Fitting a nanobody to a BppU family baseplate protein

How does a binder grip a surface that offers hydroxyls, backbone groups and a few charges, but little exposed hydrophobic bulk? Polar groups that give up water need well-placed partners in return. That is the problem at this strand-and-loop site on a BppU family phage baseplate upper protein from Bacillales. All structures and outcomes here are computed, and none is measured in a laboratory.

Target: MNIVQGDNKLTIPISTNMNLENATVTITVKRGGEIFTKTATILDIVTGSCEFSLTNEDLTVAGIYEYQWTAEFTDGRVKSGKKLDTYVSEKLTGTIVTVTIDGGEF

Starting nanobody: QVQLQESGGGLVQAGGSLRLSCAASGNIEDFRYLGWYRQAPGKEREFVAGIVKTPIGYADSVKGRFTISRDNAKNTVYLQMNSLKPEDTAVYYCAARDRPFLPFYWGQGTQVTVSS

Predicted structure:
């Protein structure tokens, strides 16, 4: 997946391989020394297929983005998946400097 | 340091109704889990109803008869118990948890007794 710093939206699939009836799934994301959370959208309750999205505000930092899902159930059960990662490439920015070269035929 | 206080328990005839309340000293909007458990004499504490942010779930034995709800303005969780049966006799406990994998905060319990 090709992800660049500041991209509009990134959607990441999550496979819990559990029945998610009566559950909520939260994604913990770590990048650039900061940690934040997202609520996943459950796509299939029976299989536990989910997804979450990172917005352009979430994607302001280039580098490794680590993420981990946690499922919480109404009967008090809690389970987390393994830590996963993805990479966000640096966006080239800067001032373009035009240089005029005097003196010669080339 | 959250304190939970149950009320509304009592003696009721089978087929009757009760509404339990759980007042919290902390802001209930900050809790990820809010729920009700019960313990009959000689038995382990068992799940009755719970809310984890938005999803609501019930033990099979109470589905269709009990309703959990919350009122954030009153900082209170409710358990509406309808069509009560003698098997529902127990001490009912309010439970809360502010983060996954931490222990629950528990209330002191309120007795519900359902007579035939």
């Amino acid at each position: 997946m090709n992800i660049v710093q500041g991209d509009n939206k990134l959607t990441i699939p999550i496979s819990t391989n559990m029945n998610l009836e009566n559950a909520t799934v939260t994604i913990t994301v770590k990048r650039g020394g900061e940690i934040f959370t997202k609520t996943a959208t459950i796509l299939d309750i029976v299989t536990g297929s989910c997804e979450f999205s990172l917005t352009n505000e979430d994607l302001t930092v280039a580098g490794i983005y680590e993420y981990q899902w946690t499922a919480e159930f109404t009967d008090g059960r809690v389970k987390s998946g393994k830590k996963l990662d993805t990479y966000v490439s640096e966006k080239l920015t800067g001032t373009i400097v035009t240089v005029t070269i005097d003196g010669g035929e080339f | 340091q959250v304190q939970l206080q149950e009320s509304g328990g009592g003696l009721v005839q089978a087929g009757g109704s009760l509404r339990l309340s759980c007042a919290a000293s902390g802001n209930i909007e900050d809790f990820r889990y809010l729920g009700w458990y019960r313990q009959a004499p000689g038995k382990e504490r068992e799940f009755v109803a719970g809310i984890v942010k938005t999803p609501i779930g019930y033990a099979d034995s109470v589905k269709g008869r009990f309703t959990i709800s919350r009122d954030n303005a009153k900082n209170t969780v409710y358990l509406q118990m309808n069509s009560l049966k003698p098997e529902d006799t127990a001490v009912y406990y309010c439970a809360a948890r502010d983060r996954p994998f931490l222990p629950f905060y528990w209330g002191q319990g309120t007795q519900v007794t359902v007579s035939s």

Numbering runs sequentially along each chain, not by an antibody scheme. Each step makes replacements in the binder and is compared with the baseline, the best design so far.

1. Arg32 in CDR1 hydrogen-bonds to target Thr26 and forms a salt bridge with target Glu72, while Phe104 in CDR3 grazes target Gly76. Does replacing Arg32 with Thr and Phe104 with Pro hurt binding? Prediction: yes, it hurts. No reliable pose emerges. Threonine lacks arginine's reach and charge, and proline may distort CDR3, but their effects cannot be separated.

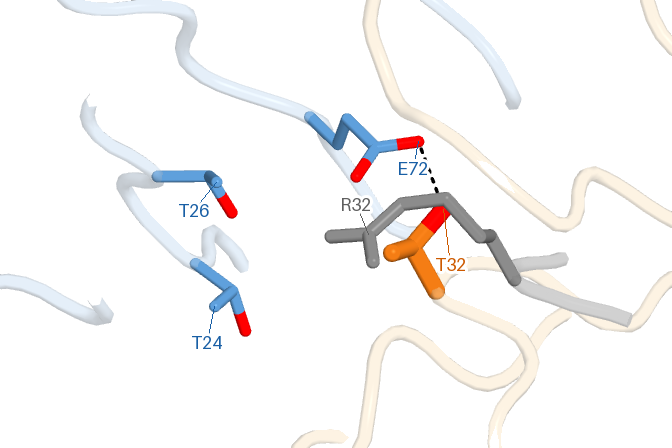
Arg32 to Thr near target Thr26 and Glu72, with the old side chain gray, the new one orange and target residues blue. Here and below, any dashes link polar atoms that lie close in one sampled model; a bond that most other predictions lack is treated as absent in the text.

2. Val52 in CDR2 rests against target Thr24, Glu72, Phe73 and Thr74, and Phe101 in CDR3 against target Val78 and Lys79. Would you expect Val52 to His, Phe101 to Leu and Arg32 to Tyr to help engagement? Prediction: no, they should hinder it greatly. The binder's placement becomes uncertain. A ring may be too bulky for the closely surrounded position 52.

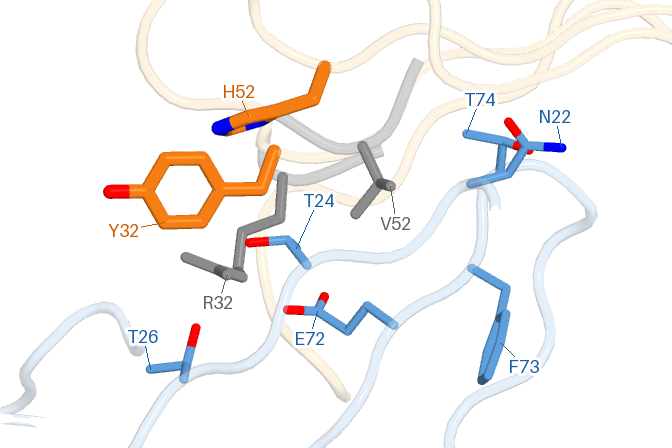
Val52 to His and Arg32 to Tyr, overlaid on the baseline pose near target Thr24, Thr26 and Glu72.

3. In CDR3, Arg97 hydrogen-bonds to the backbone of target Gly76, and Pro100 sits against target Thr70, Glu72 and Val78. Does a variant with Arg97 to Pro and Pro100 to Arg outperform the baseline? Prediction: no, it underperforms badly. No dependable complex is modelled. Proline cannot donate arginine's hydrogen bond, and moving the rigid ring probably reshapes the loop.

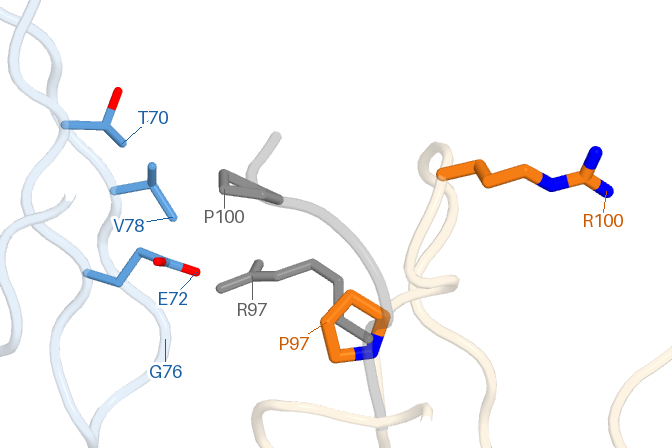
Pro100 to Arg and Arg97 to Pro, overlaid on the baseline pose near target Thr70, Gly76 and Val78.

4. Arg97, Pro100 and Phe101 together cover the target strand around Val78. How should Arg97 to Gln, Pro100 to Thr and Phe101 to Asp rank? Prediction: below the baseline. The pose is unresolved. Exchanging two nonpolar rings for small polar groups plausibly weakens the packing on that valine.

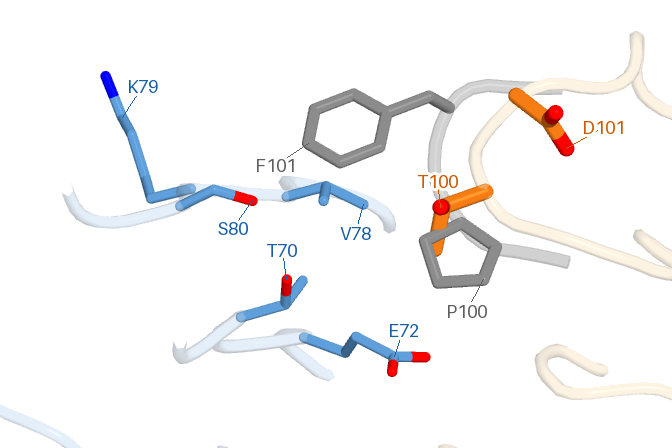
Pro100 to Thr and Phe101 to Asp near target Thr70, Val78 and Lys79.

5. Arg32 still pairs with target Glu72, and Phe101 leans on target Val78 and Lys79. Does replacing Arg32 with Ser and Phe101 with Tyr hurt binding? Prediction: no, it helps, and this becomes the baseline. Ser32 hydrogen-bonds to target Glu72, which now forms a salt bridge with binder Arg97. Tyr101 keeps the Val78 contact and hydrogen-bonds to both the backbone and side chain of target Ser80. CDR2 also adjusts, with Val52 gaining a backbone bond to target Thr24 as Pro55 leaves target Ala23 and Thr24. Tyrosine's added hydroxyl is a plausible benefit, though either replacement could contribute.

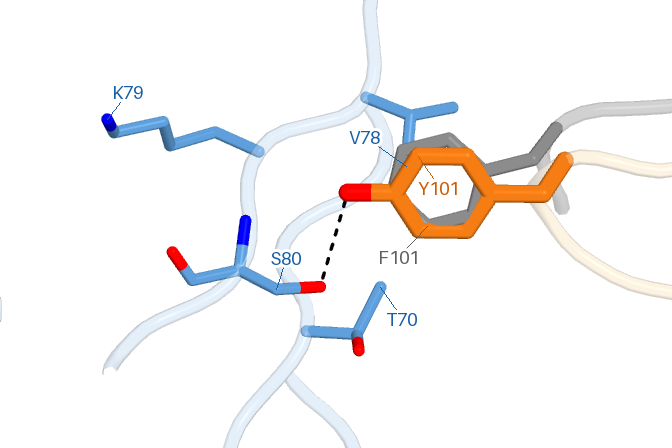
Phe101 to Tyr near target Val78, Lys79 and Ser80.

6. Val52 now touches target Ala23 as well, while its neighbor Lys53 only brushes target Thr24. Would you expect Val52 to Thr with Lys53 to Gly to help engagement? Prediction: no, engagement seems unaffected, so the baseline stays. Thr52 keeps the backbone bond and most of the packing, probably because threonine has nearly the shape of valine.

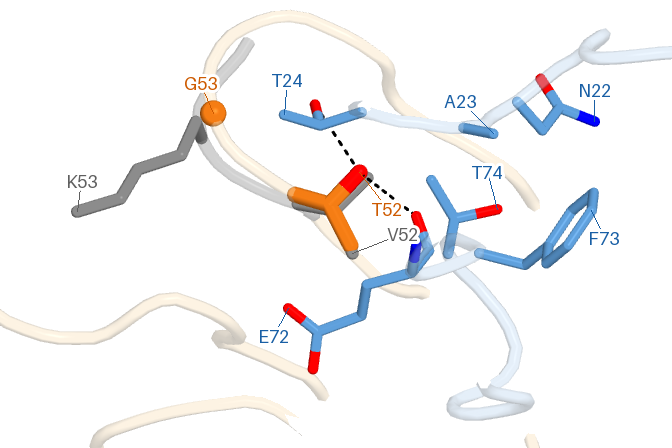
Val52 to Thr and Lys53 to Gly near target Thr24, Glu72 and Thr74.

7. Asp98 in CDR3 has no lasting contact with the target, unlike the well-packed Val52. Does Val52 to Thr with Asp98 to Tyr outperform the baseline? Prediction: no, performance is on par, and neither is kept. Thr52 hydrogen-bonds to target Thr24 but packs against only Glu72 and Thr74, perhaps an even trade. Tyr98 finds no steady partner.

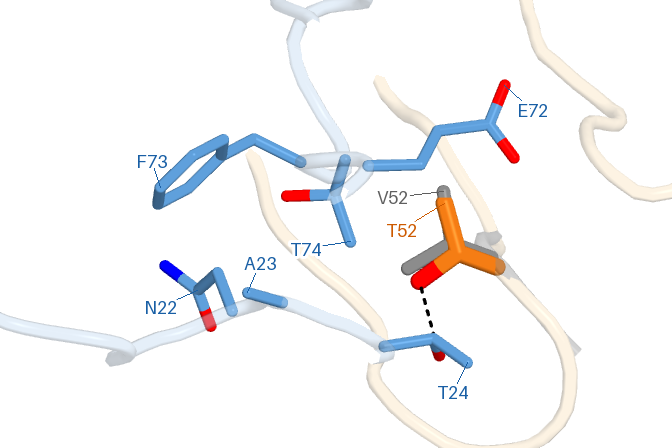
Val52 to Thr near target Thr24, Glu72 and Thr74.

8. Ser32 bonds to target Glu72, which Pro100 also touches. How should Ser32 to Phe with Pro100 to Val rank? Prediction: far below the baseline. The model finds no convincing arrangement. Phenylalanine offers the carboxylate no hydrogen bond, and valine lacks proline's backbone constraint, so either could be responsible.

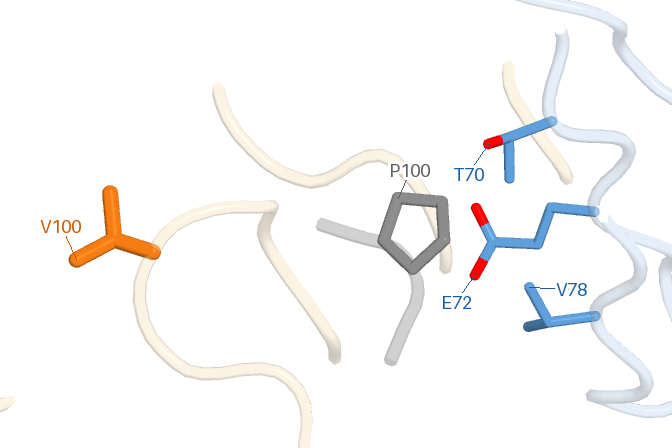
Pro100 to Val, overlaid on the baseline pose near target Thr70, Glu72 and Val78.

9. Gly50 in CDR2 lightly touches target Thr74, and Pro100 lies against target Thr70, Glu72 and Val78. Does replacing Gly50 with Ile and Pro100 with Ala hurt binding? Prediction: yes, severely. No trustworthy pose remains. Isoleucine may crowd a spot that had no side chain, while alanine may loosen CDR3.

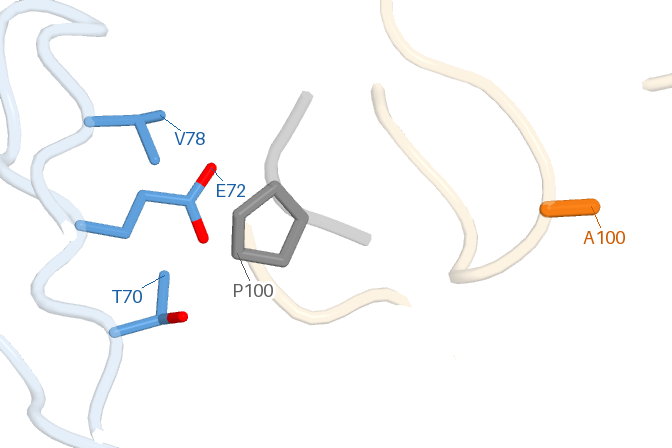
Pro100 to Ala, overlaid on the baseline pose near target Thr70, Glu72 and Val78.

10. Ser32 and Tyr101 bond to target Glu72 and Ser80 respectively, and Gly57 in CDR2 skims target Asn22 and Thr74. Would you expect Ser32 to Asn, Gly57 to Leu and Tyr101 to Phe to help engagement? Prediction: no, they should hinder it strongly. The docking is uncertain. Phenylalanine lacks the hydroxyl, but the starting design holds a pose with it, so the other replacements probably contribute.

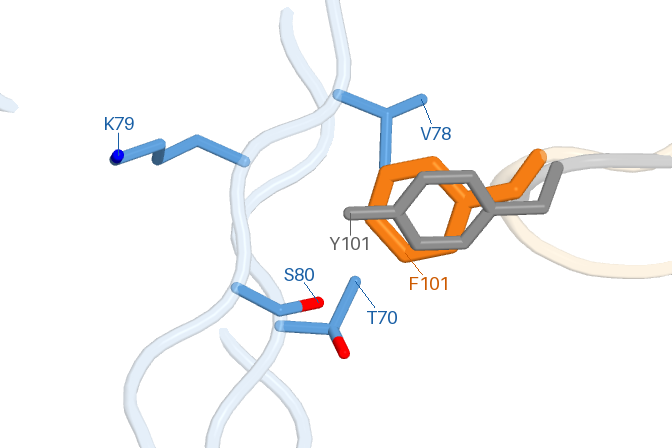
Tyr101 to Phe, overlaid on the baseline pose near target Val78 and Ser80.

11. Val52 nestles between target Thr24 and Glu72, whereas Ile56 makes only glancing contact with target Asn22 and Thr74. Does Val52 to Phe with Ile56 to Val outperform the baseline? Prediction: no, it falls far short. The binder has no clear placement. Crowding by the phenyl ring seems likelier than harm from trimming Ile56, though neither is tested alone.

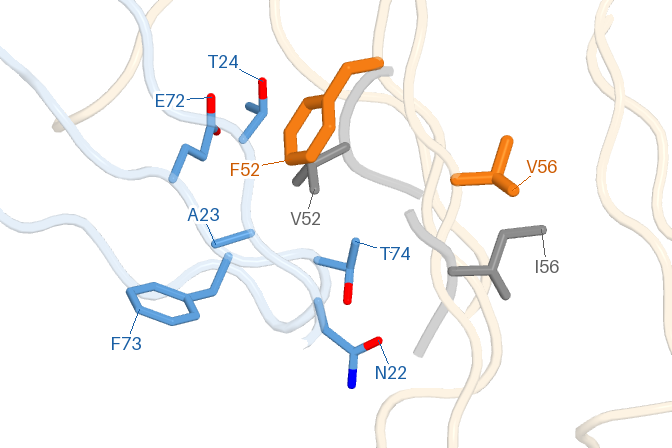
Val52 to Phe and Ile56 to Val near target Asn22, Thr24 and Thr74.

12. Pro55 in CDR2 rests on target Asn22, and Arg97 links target Glu72 with the Gly76 backbone. How should Pro55 to Gly with Arg97 to Lys rank? Prediction: far below the baseline. Lys97 keeps the salt bridge but loses the backbone bond, and Gly55 hardly touches the target. Binder Lys53 and Thr54 gain hydrogen bonds, while Val52 loses its own and Tyr101 slips off target Val78. Lysine's single amine may be unable to serve two partners as arginine does, and glycine may slacken CDR2.

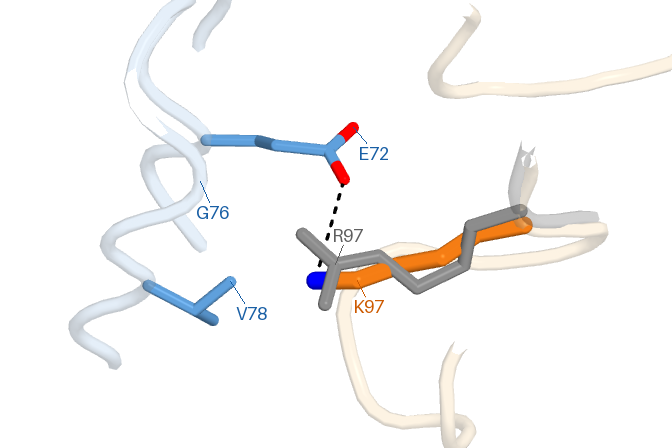
Arg97 to Lys near target Glu72, Gly76 and Val78.

13. Tyr33 in CDR1 covers target Glu72, Thr74 and Gly76 and bonds to the Thr74 backbone, while Val52 and Pro55 touch the target from Asn22 to Thr24. Does replacing Tyr33 with Gly, Val52 with Leu and Pro55 with Lys hurt binding? Prediction: yes, it hurts. Leu52 keeps valine's packing partners without its backbone bond, and Lys55 reaches target Asn22 and Ala23. Gly33 merely brushes Glu72, making the missing tyrosine the likeliest cause.

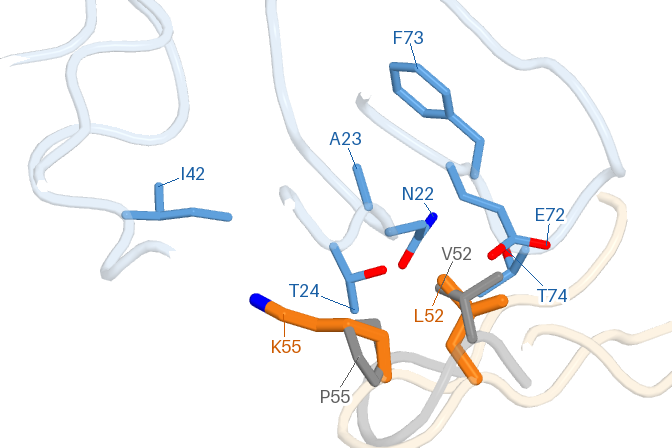
Val52 to Leu and Pro55 to Lys near target Asn22, Ala23 and Thr24.

14. Tyr33 and Tyr101 each pack on the target and bond to its backbone, at Thr74 and Ser80 respectively. Would you expect Tyr33 to Lys with Tyr101 to Asn to help engagement? Prediction: no, it should suffer greatly. No credible pose results. Both newcomers can hydrogen-bond, which suggests that the rings' breadth and reach also matter.

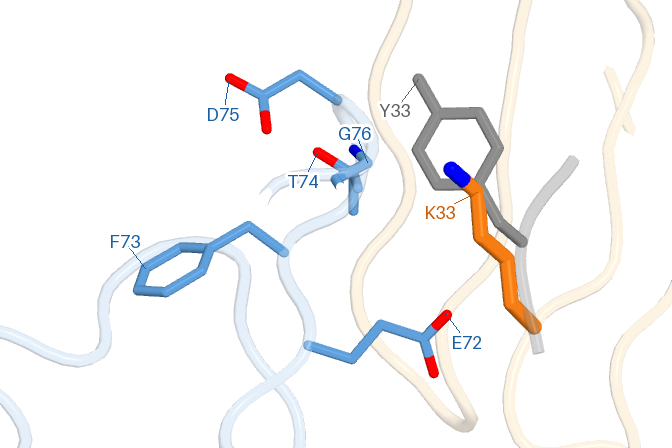
Tyr33 to Lys near target Glu72, Thr74 and Gly76.

15. Val52 bonds to target Thr24 through its backbone, Pro55 touches target Asn22, and Asp98 has no steady partner. Does Val52 to Thr, Pro55 to Thr and Asp98 to Tyr outperform the baseline? Prediction: yes, and it becomes the new baseline. Thr52 hydrogen-bonds to target Thr24, as do the Lys53 backbone and both the backbone and side chain of Thr54. Thr55 packs against target Asn22 and Ala23, while Tyr98 stays unengaged. Only Pro55 to Thr distinguishes this from step 7, so it earns the credit in this background, perhaps by letting CDR2 settle along the target strand.

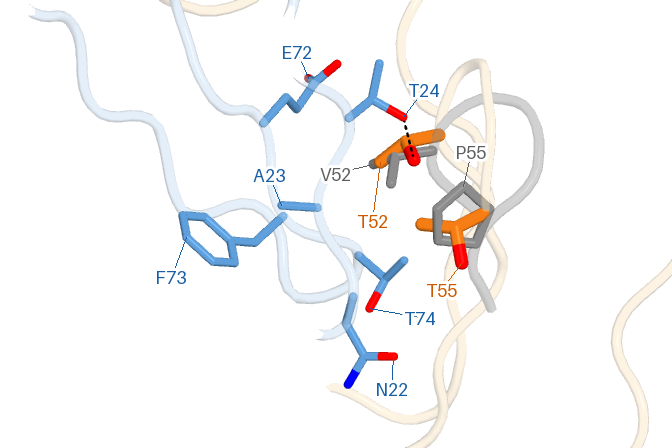
Val52 to Thr and Pro55 to Thr near target Asn22, Ala23 and Thr24.

16. Thr54 now bonds to target Thr24, while Gly50 and Gly57 lie just within reach of target Thr74. How should Gly50 to Asp, Thr54 to Val and Gly57 to Ile rank? Prediction: far below the baseline. The pose cannot be pinned down. Valine lacks threonine's bonding hydroxyl, and side chains at the glycine positions may obstruct the approach.

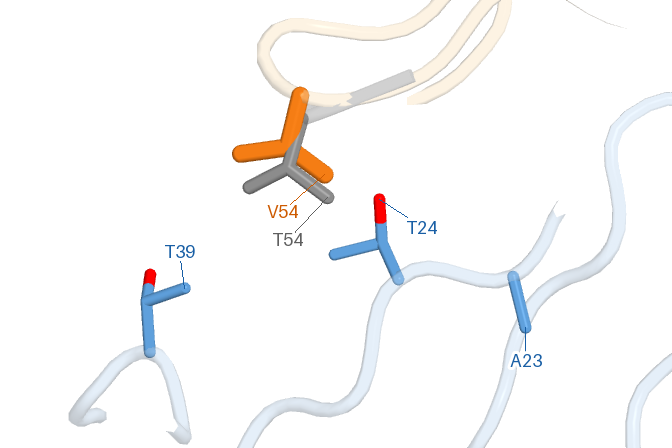
Thr54 to Val, overlaid on the baseline pose near target Ala23, Thr24 and Thr39.

17. Thr52 bonds to target Thr24 and packs on target Glu72 and Thr74, while Gly57 skirts target Asn22 and Thr74. Does replacing Thr52 with Asn and Gly57 with His hurt binding? Prediction: yes, heavily. No well-defined complex appears. Asparagine lacks the compact branching shared by valine and threonine, and histidine may not fit at position 57.

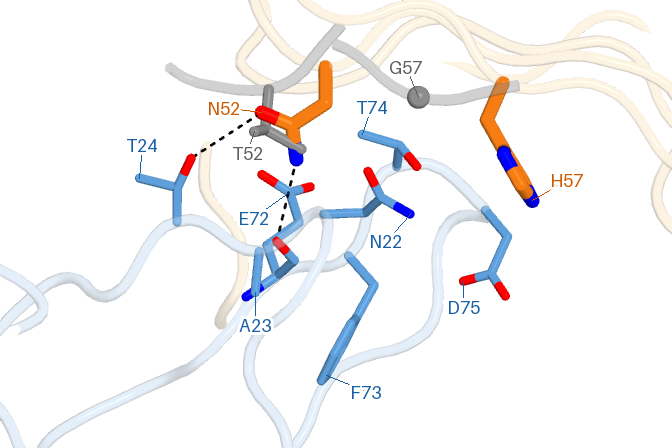
Thr52 to Asn and Gly57 to His near target Asn22, Thr24 and Thr74.

18. Gly57 sits near target Asn22 and Thr74, and Pro100 against target Thr70, Glu72 and Val78. Would you expect Gly57 to Asn with Pro100 to His to help engagement? Prediction: no, they should hinder it sharply. The placement is again unreliable. Both original residues have distinctive backbone preferences that their replacements may fail to match.

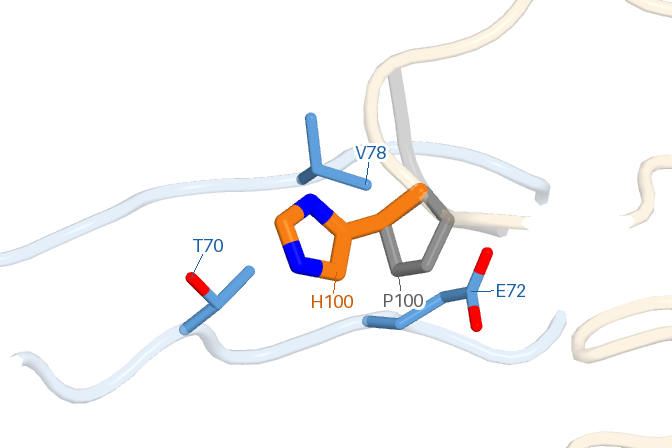
Pro100 to His near target Thr70, Glu72 and Val78.

The best design comes from step 15, with Ser32, Thr52, Thr55, Tyr98 and Tyr101. It is predicted to bind far better than the start, although confidence in its interface is only moderate.

Final nanobody: QVQLQESGGGLVQAGGSLRLSCAASGNIEDFSYLGWYRQAPGKEREFVAGITKTTIGYADSVKGRFTISRDNAKNTVYLQMNSLKPEDTAVYYCAARYRPYLPFYWGQGTQVTVSS

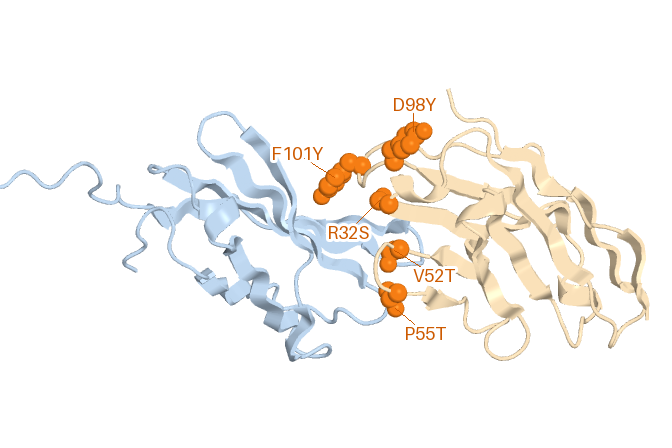
The final complex, with the target pale blue, the binder pale orange and side chains that differ from the start as orange spheres.

What does this target want? The predictions favor hydroxyl-bearing side chains that fit closely. In CDR2, that means a small branched residue at 52 and threonines at 54 and 55, lining target Asn22 to Thr24. Target Glu72 is met by Ser32 and by Arg97, which also reaches the Gly76 backbone. Tyr33 and Tyr101 combine packing with backbone hydrogen bonds, and Pro100 covers target Val78. Framework Tyr37 and Phe47 contact the target's Thr74 and Asp75 loop, but are never varied.

The predictions disfavor rings at 52, side chains at Gly50 or Gly57, and the loss of Tyr33, Arg97 or Pro100. Because these replacements always come with others, each warning is an inference from a pattern.